The target is an ATPase from Anaerovibrio lipolyticus, possibly a single domain of it: MENVIFLELLRRWGEVYVGKVDNLEVDFVAVQNGEPCYYQVAYTVIDDDGSILKRELAPLKRIKDYNKRFLITMDLAPKMSHDGITQIYALDWLMSGRS

The starting design is a 92-residue minibinder: SRRKLYLRIIKDLIQFVKDAKEIVDKLAKNVSKELRKEFDRTYREIMSALEKLKKEAEKAKSDKEGEELMKRARKLAKRMFIAAAIMKIANQ

Structure prediction before any mutation:
Amino acid sequence: MENVIFLELLRRWGEVYVGKVDNLEVDFVAVQNGEPCYYQVAYTVIDDDGSILKRELAPLKRIKDYNKRFLITMDLAPKMSHDGITQIYALDWLMSGRS
Amino acid sequence: SRRKLYLRIIKDLIQFVKDAKEIVDKLAKNVSKELRKEFDRTYREIMSALEKLKKEAEKAKSDKEGEELMKRARKLAKRMFIAAAIMKIANQ
Repeated sequence: MENVIFLELLRRWGEVYVGKVDNLEVDFVAVQNGEPCYYQVAYTVIDDDGSILKRELAPLKRIKDYNKRFLITMDLAPKMSHDGITQIYALDWLMSGRS
Repeated sequence: SRRKLYLRIIKDLIQFVKDAKEIVDKLAKNVSKELRKEFDRTYREIMSALEKLKKEAEKAKSDKEGEELMKRARKLAKRMFIAAAIMKIANQ
């Protein structure tokens, strides 16, 4: 899953890195016109206690700039926000060509 | 037992594979007949394998079995995601 998203980000924007904030790793940082966008990727964030979602959101919650922050999952859910972090369905993201 | 969680995740991955087929069928109209046939074959193989994994998960007796089935289901969903990405790139 991460490999597909990395290659698609690289195809769209040309610059992709693994990020770091406060000793936490950000799965991908894509740079567009000198501005970063931040990505966390998981197959699912559904579990019995919410710990997967909390873990995936943690690096993105530490980012304090105005740049876009995404959580991409295969969970079938409406597009939603977690305090300014956009959760998006992986197929919608893949086929949109914009993020 | 976490069997209900595993079954929900496998059902969501089955729906993901179905969604990928539907979206590609609607949007990737400018691909070769050969690539289309390969995509359709890949879809059928993945769906057949996921349905077998769902049946195994219904019978699973341990969380260890459930986790192994989940790893196999995720690999199948990844294969479908790759297939969808190829169709997007090939679609002119």

The site centers on a hydrophobic patch formed by target Val4, Ile5, Met74, Tyr89, Leu91, Leu94 and Met95. Target Tyr43 and the loop running to Asp48 form one border, and the charged target residues Glu8, Arg11 and Arg12 form another. The binder covers this surface with helices 1 and 3. Every verdict on binding comes from a calculation on a modelled interface, so neither structures nor outcomes are measured. Each step mutates the parent, the best design so far.

Step 1, Phe16Tyr, is predicted to impair binding severely. In the parent, this helix 1 ring lies against target Met74, Tyr89 and Leu91, while the mutant cannot be placed reliably. The added hydroxyl may be costly to bury in such nonpolar surroundings. Phe16 stays.

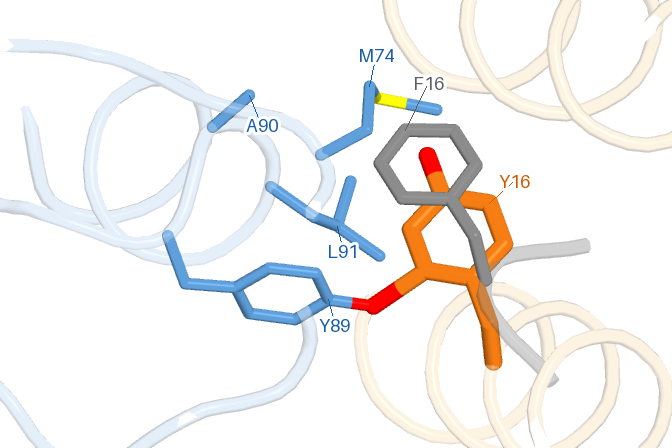
Phe16Tyr with target Met74, Tyr89, Ala90 and Leu91, showing the old side chain in gray, the new one in orange and target residues in blue. Only one of the repeated predictions is pictured each time, with dashes for its possible hydrogen bonds; only those that persist from model to model count as bonds in the text.

Step 2, Ile89Trp, is strongly favored by the calculation. The isoleucine, on helix 3, has no lasting contact with the target. Tryptophan reaches target Val4, Leu7, Glu8 and Arg11 and hydrogen-bonds to Glu8. An indole offers both a broad nonpolar face and an NH donor, which probably suits this boundary between hydrophobic and charged surface. Trp89 is carried forward.

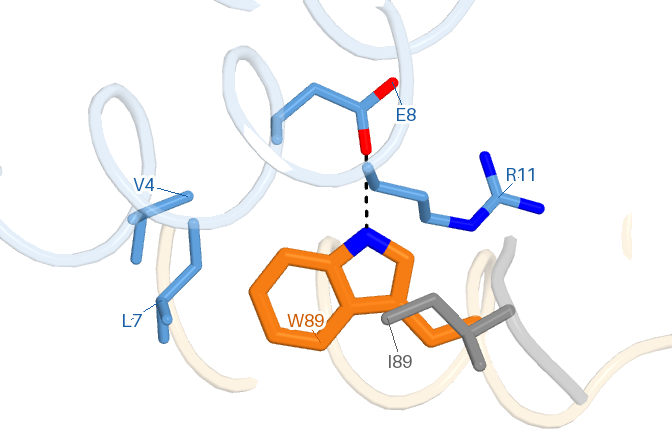
Ile89Trp with target Val4, Leu7, Glu8 and Arg11.

In step 3, Trp89Val is expected to hurt greatly. Valine loses the indole's contacts, and binder Lys88 stops resting on target Leu94, although binder Leu5 picks up target Ile46. Like isoleucine, valine seems too short to span the gap. The parent keeps Trp89.

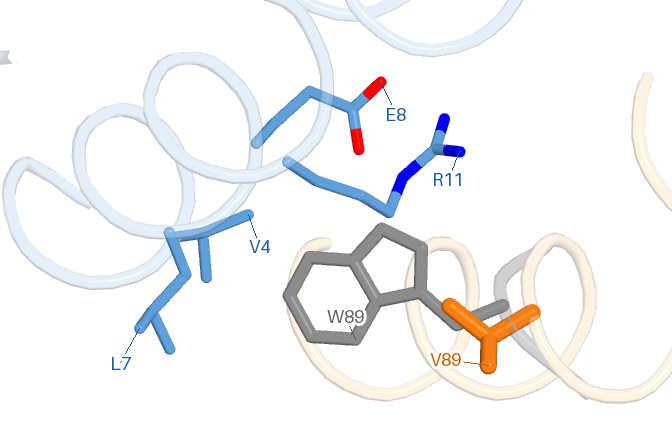
Trp89Val with target Val4, Leu7, Glu8 and Arg11.

Step 4 tries Phe81Leu, which the calculation heavily disfavors. From helix 3, the phenylalanine nestles among target Met1, Val4, Ile5, Met74, Ala90, Leu91 and Leu94. Leucine no longer reaches Ile5, Ala90 or Leu91 of that group. It is still hydrophobic, so the likely problem is an underfilled pocket. Phe81 is retained.

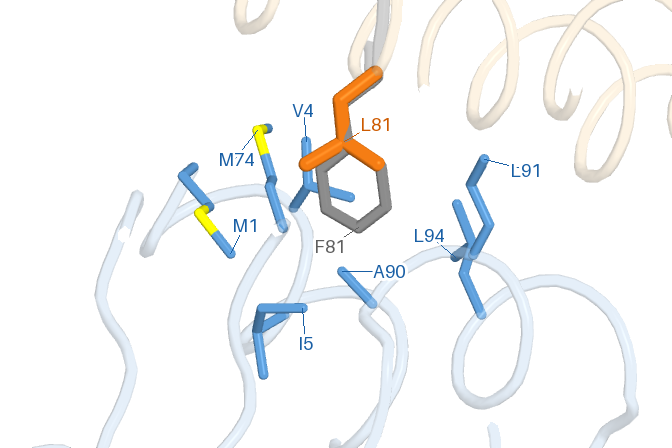
Phe81Leu with target Met1, Val4, Ile5, Met74, Ala90, Leu91 and Leu94.

Gln15Glu, step 5, is predicted to be very harmful. Both side chains touch target Leu76 from helix 1, and small packing shifts elsewhere do not readily explain so large an effect. One possibility is that the new negative charge is unwelcome near target Asp75. The parent is unchanged.

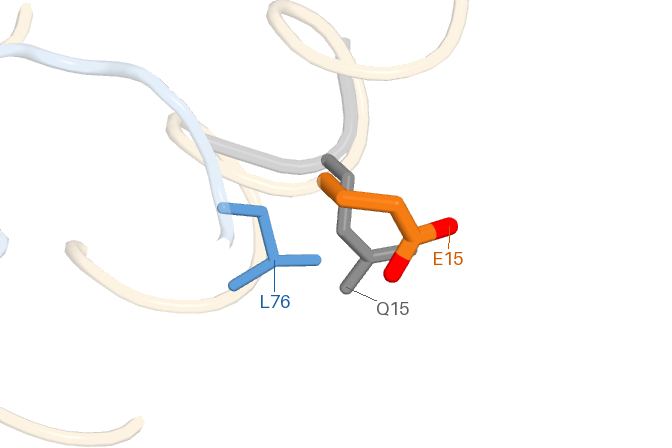
Gln15Glu with target Leu76.

Step 6, Ile23Asn, is expected to hurt. This helix 1 position still meets target Met95, but binder Lys88 loses its own contact with that methionine. A polar amide is probably a poorer partner than isoleucine for a nonpolar side chain. Ile23 stays.

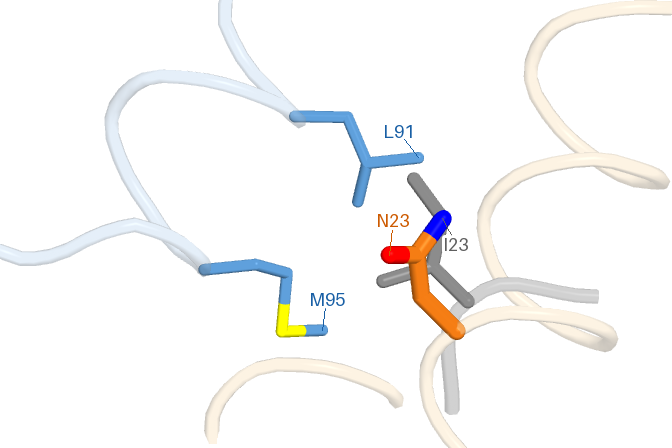
Ile23Asn with target Leu91 and Met95.

In step 7, Ala77Thr is predicted to impair binding sharply. The alanine on helix 3 sits against target Met74, whereas threonine hydrogen-bonds to target Tyr43. Contacts shift in both directions elsewhere: binder Phe81 loses target Leu91, for example, while binder Ile23 gains it. The branched side chain may crowd a tight spot and nudge the helices, at a cost the hydrogen bond does not repay. Ala77 is kept.

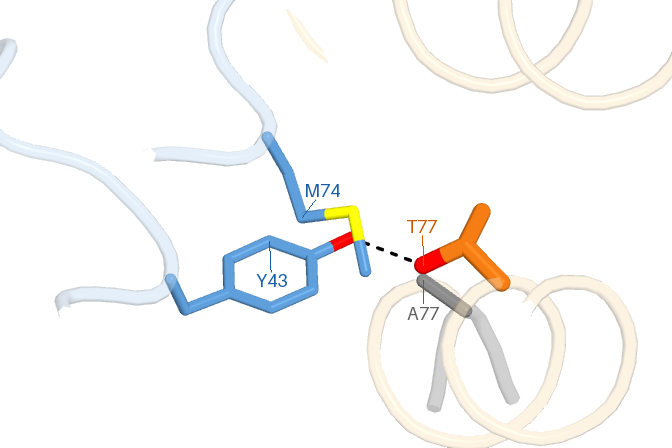
Ala77Thr with target Tyr43 and Met74.

Step 8, Arg74Gln, is predicted to improve binding. Either residue leans on target Tyr43 from helix 3, so the contacts leave the gain unexplained. A shorter, neutral side chain might make the same contact with less loss of flexibility. Gln74 joins Trp89 in the parent.

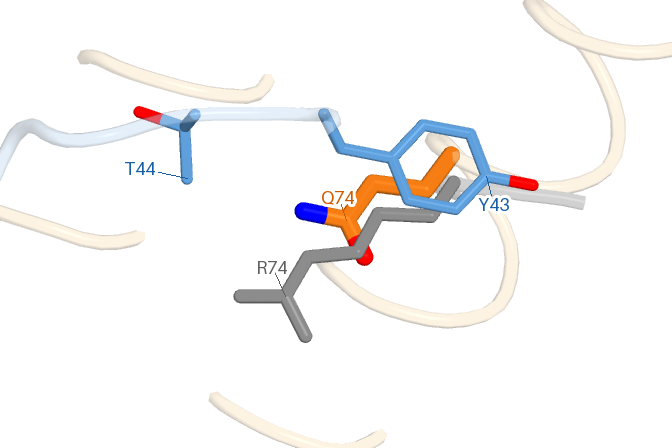
Arg74Gln with target Tyr43 and Thr44.

Step 9 makes Asn91Asp, which is expected to change little. Neither side chain engages the target from this loop near the binder's end, which probably explains why the added charge is tolerated. The mutation is not adopted.

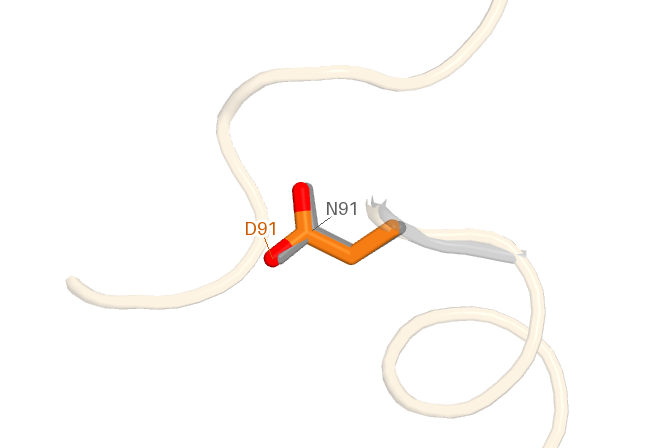
Asn91Asp, with no target residue near enough to draw.

Leu13Phe, step 10, is predicted to be helpful. On helix 1, leucine touches target Met74, and phenylalanine keeps that contact while adding target Tyr43. Binder Ile9 also gains target Thr44, and binder Ile23 gains target Leu91. The larger ring plausibly fills spare room and seats the helix more snugly. Phe13 enters the parent.

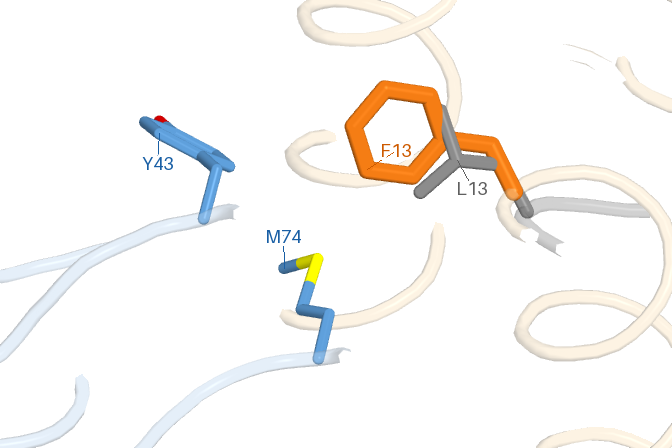
Leu13Phe with target Tyr43 and Met74.

In step 11, Ile82Trp is neither favored nor disfavored by the calculation. The isoleucine on helix 3 contacts target Val4, and tryptophan extends to target Asn3 and Leu7 as well. A wider footprint alone is thus no guarantee of a predicted gain. Ile82 remains.

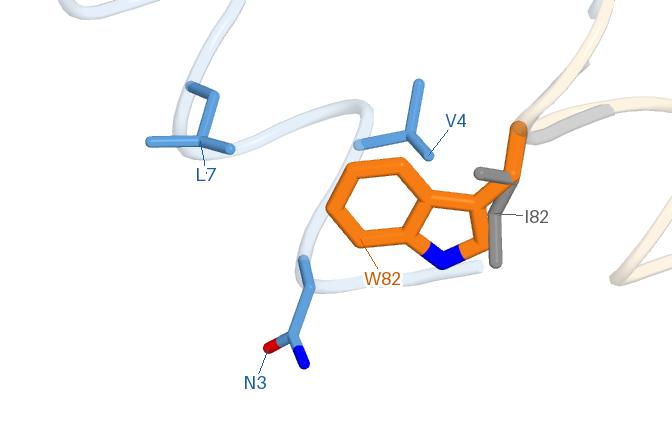
Ile82Trp with target Asn3, Val4 and Leu7.

Step 12, Ala84Trp, is expected to hurt badly. The alanine on helix 3 only grazes target Leu94, and with tryptophan the model finds no trustworthy arrangement of the complex. A light contact need not mean free space, and the indole probably does not fit. Ala84 stays.

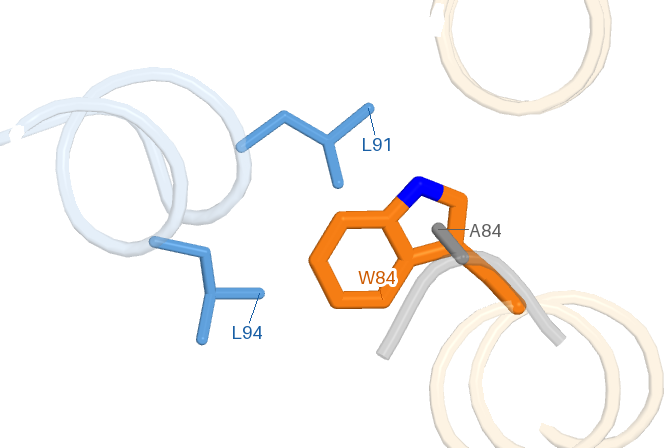
Ala84Trp with target Leu91 and Leu94.

Step 13 tests Lys88Arg, predicted to be harmless but no help. The lysine on helix 3 forms a salt bridge with target Glu8, close to the like charges of target Arg11 and Arg12. Arginine keeps the hydrogen bond to the backbone of target Leu94 and the contact with target Met95. It gives up the salt bridge and some packing but is no longer near target Arg12, and these changes may cancel. The parent keeps Lys88.

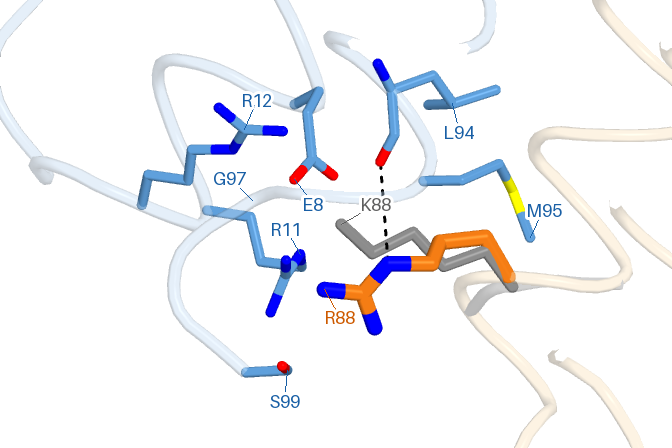
Lys88Arg with target Glu8, Arg11, Arg12, Leu94, Met95, Gly97 and Ser99.

In step 14, Phe16Ile is strongly disfavored by the calculation. No dependable placement emerges, so the new contacts are unknown. A branched aliphatic group presumably cannot replace the flat ring across target Met74, Tyr89 and Leu91. The mutation is dropped.

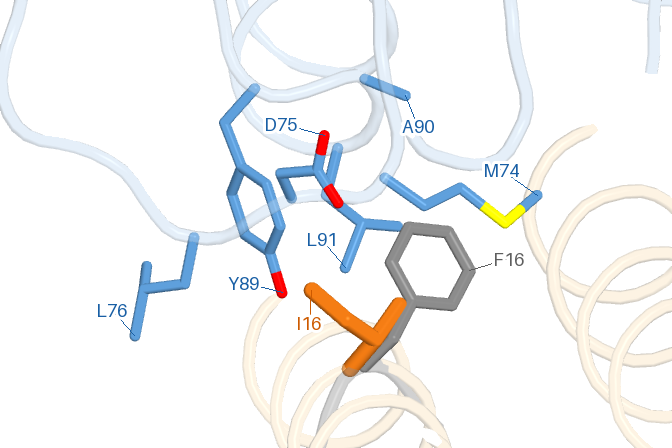
Phe16Ile, overlaid on the parent's pose, with target Met74, Asp75, Leu76, Tyr89, Ala90 and Leu91.

Step 15, Phe16Val, is predicted to weaken binding greatly. Valine touches target Met74, Leu76 and Tyr89 but misses target Leu91, and binder Ile9 loses target Thr44. Together with the tyrosine and isoleucine results, this suggests that the site needs both the reach and the nonpolar tip of phenylalanine. Phe16 is retained.

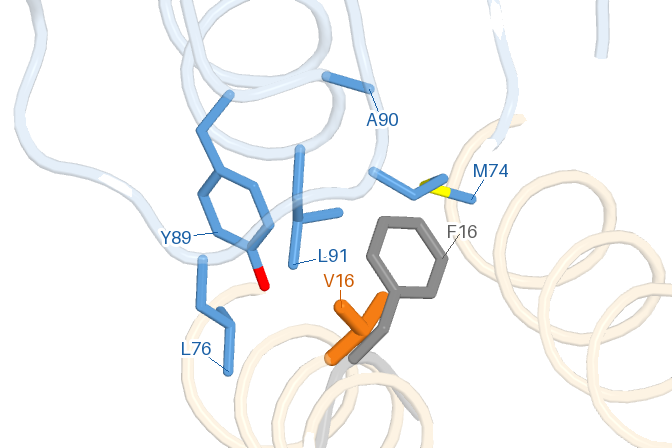
Phe16Val with target Met74, Leu76, Tyr89, Ala90 and Leu91.

Gln74Tyr, step 16, is expected to do substantial harm. Tyrosine stays against target Tyr43 and adds a hydrogen bond to it. However, binder Lys78, Ile9 and Ile23 lose target Tyr43, Thr44 and Leu91, respectively. The rigid ring may gain its local bond by disturbing the wider fit. Gln74 stays.

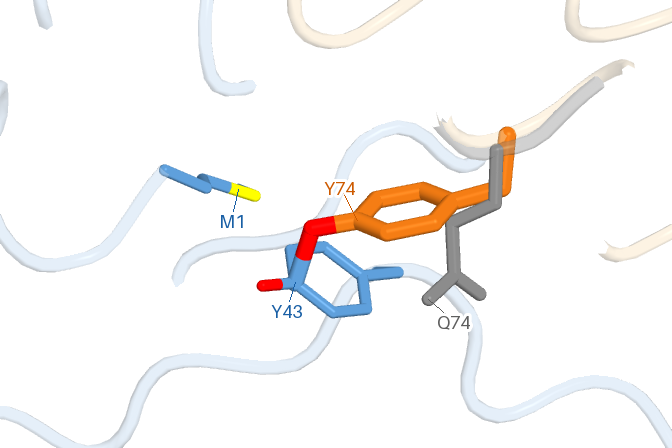
Gln74Tyr with target Met1 and Tyr43.

The best design overall is Leu13Phe/Arg74Gln/Ile89Trp, which has a confidently modelled interface and is predicted to bind far better than the start: SRRKLYLRIIKDFIQFVKDAKEIVDKLAKNVSKELRKEFDRTYREIMSALEKLKKEAEKAKSDKEGEELMKRAQKLAKRMFIAAAIMKWANQ

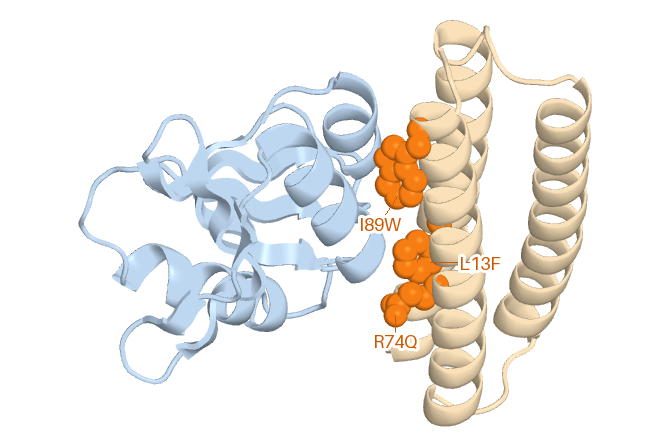
The final complex, with the target in pale blue, the binder in pale orange and the side chains of Leu13Phe/Arg74Gln/Ile89Trp as orange spheres.

For this target, the predictions favor an interface carried by aromatic side chains. Binder Phe16 and Phe81 cover the hydrophobic center, Phe13 bridges target Tyr43 and Met74, and binder Trp89 reaches the rim and hydrogen-bonds to target Glu8. Around these, the calculation prefers a binder with nonpolar Ile23, small alanines at 77 and 84, and neutral glutamines at 15 and 74. Binder positions 82, 88 and 91 tolerate the substitutions tried, without predicted benefit.

The predictions argue against shrinking the rings at binder positions 16, 81 and 89, adding polarity at 16 or 23, placing a negative charge at 15, enlarging 77 or 84, or putting tyrosine at 74. A new hydrogen bond is not expected to pay if it costs the packing around it.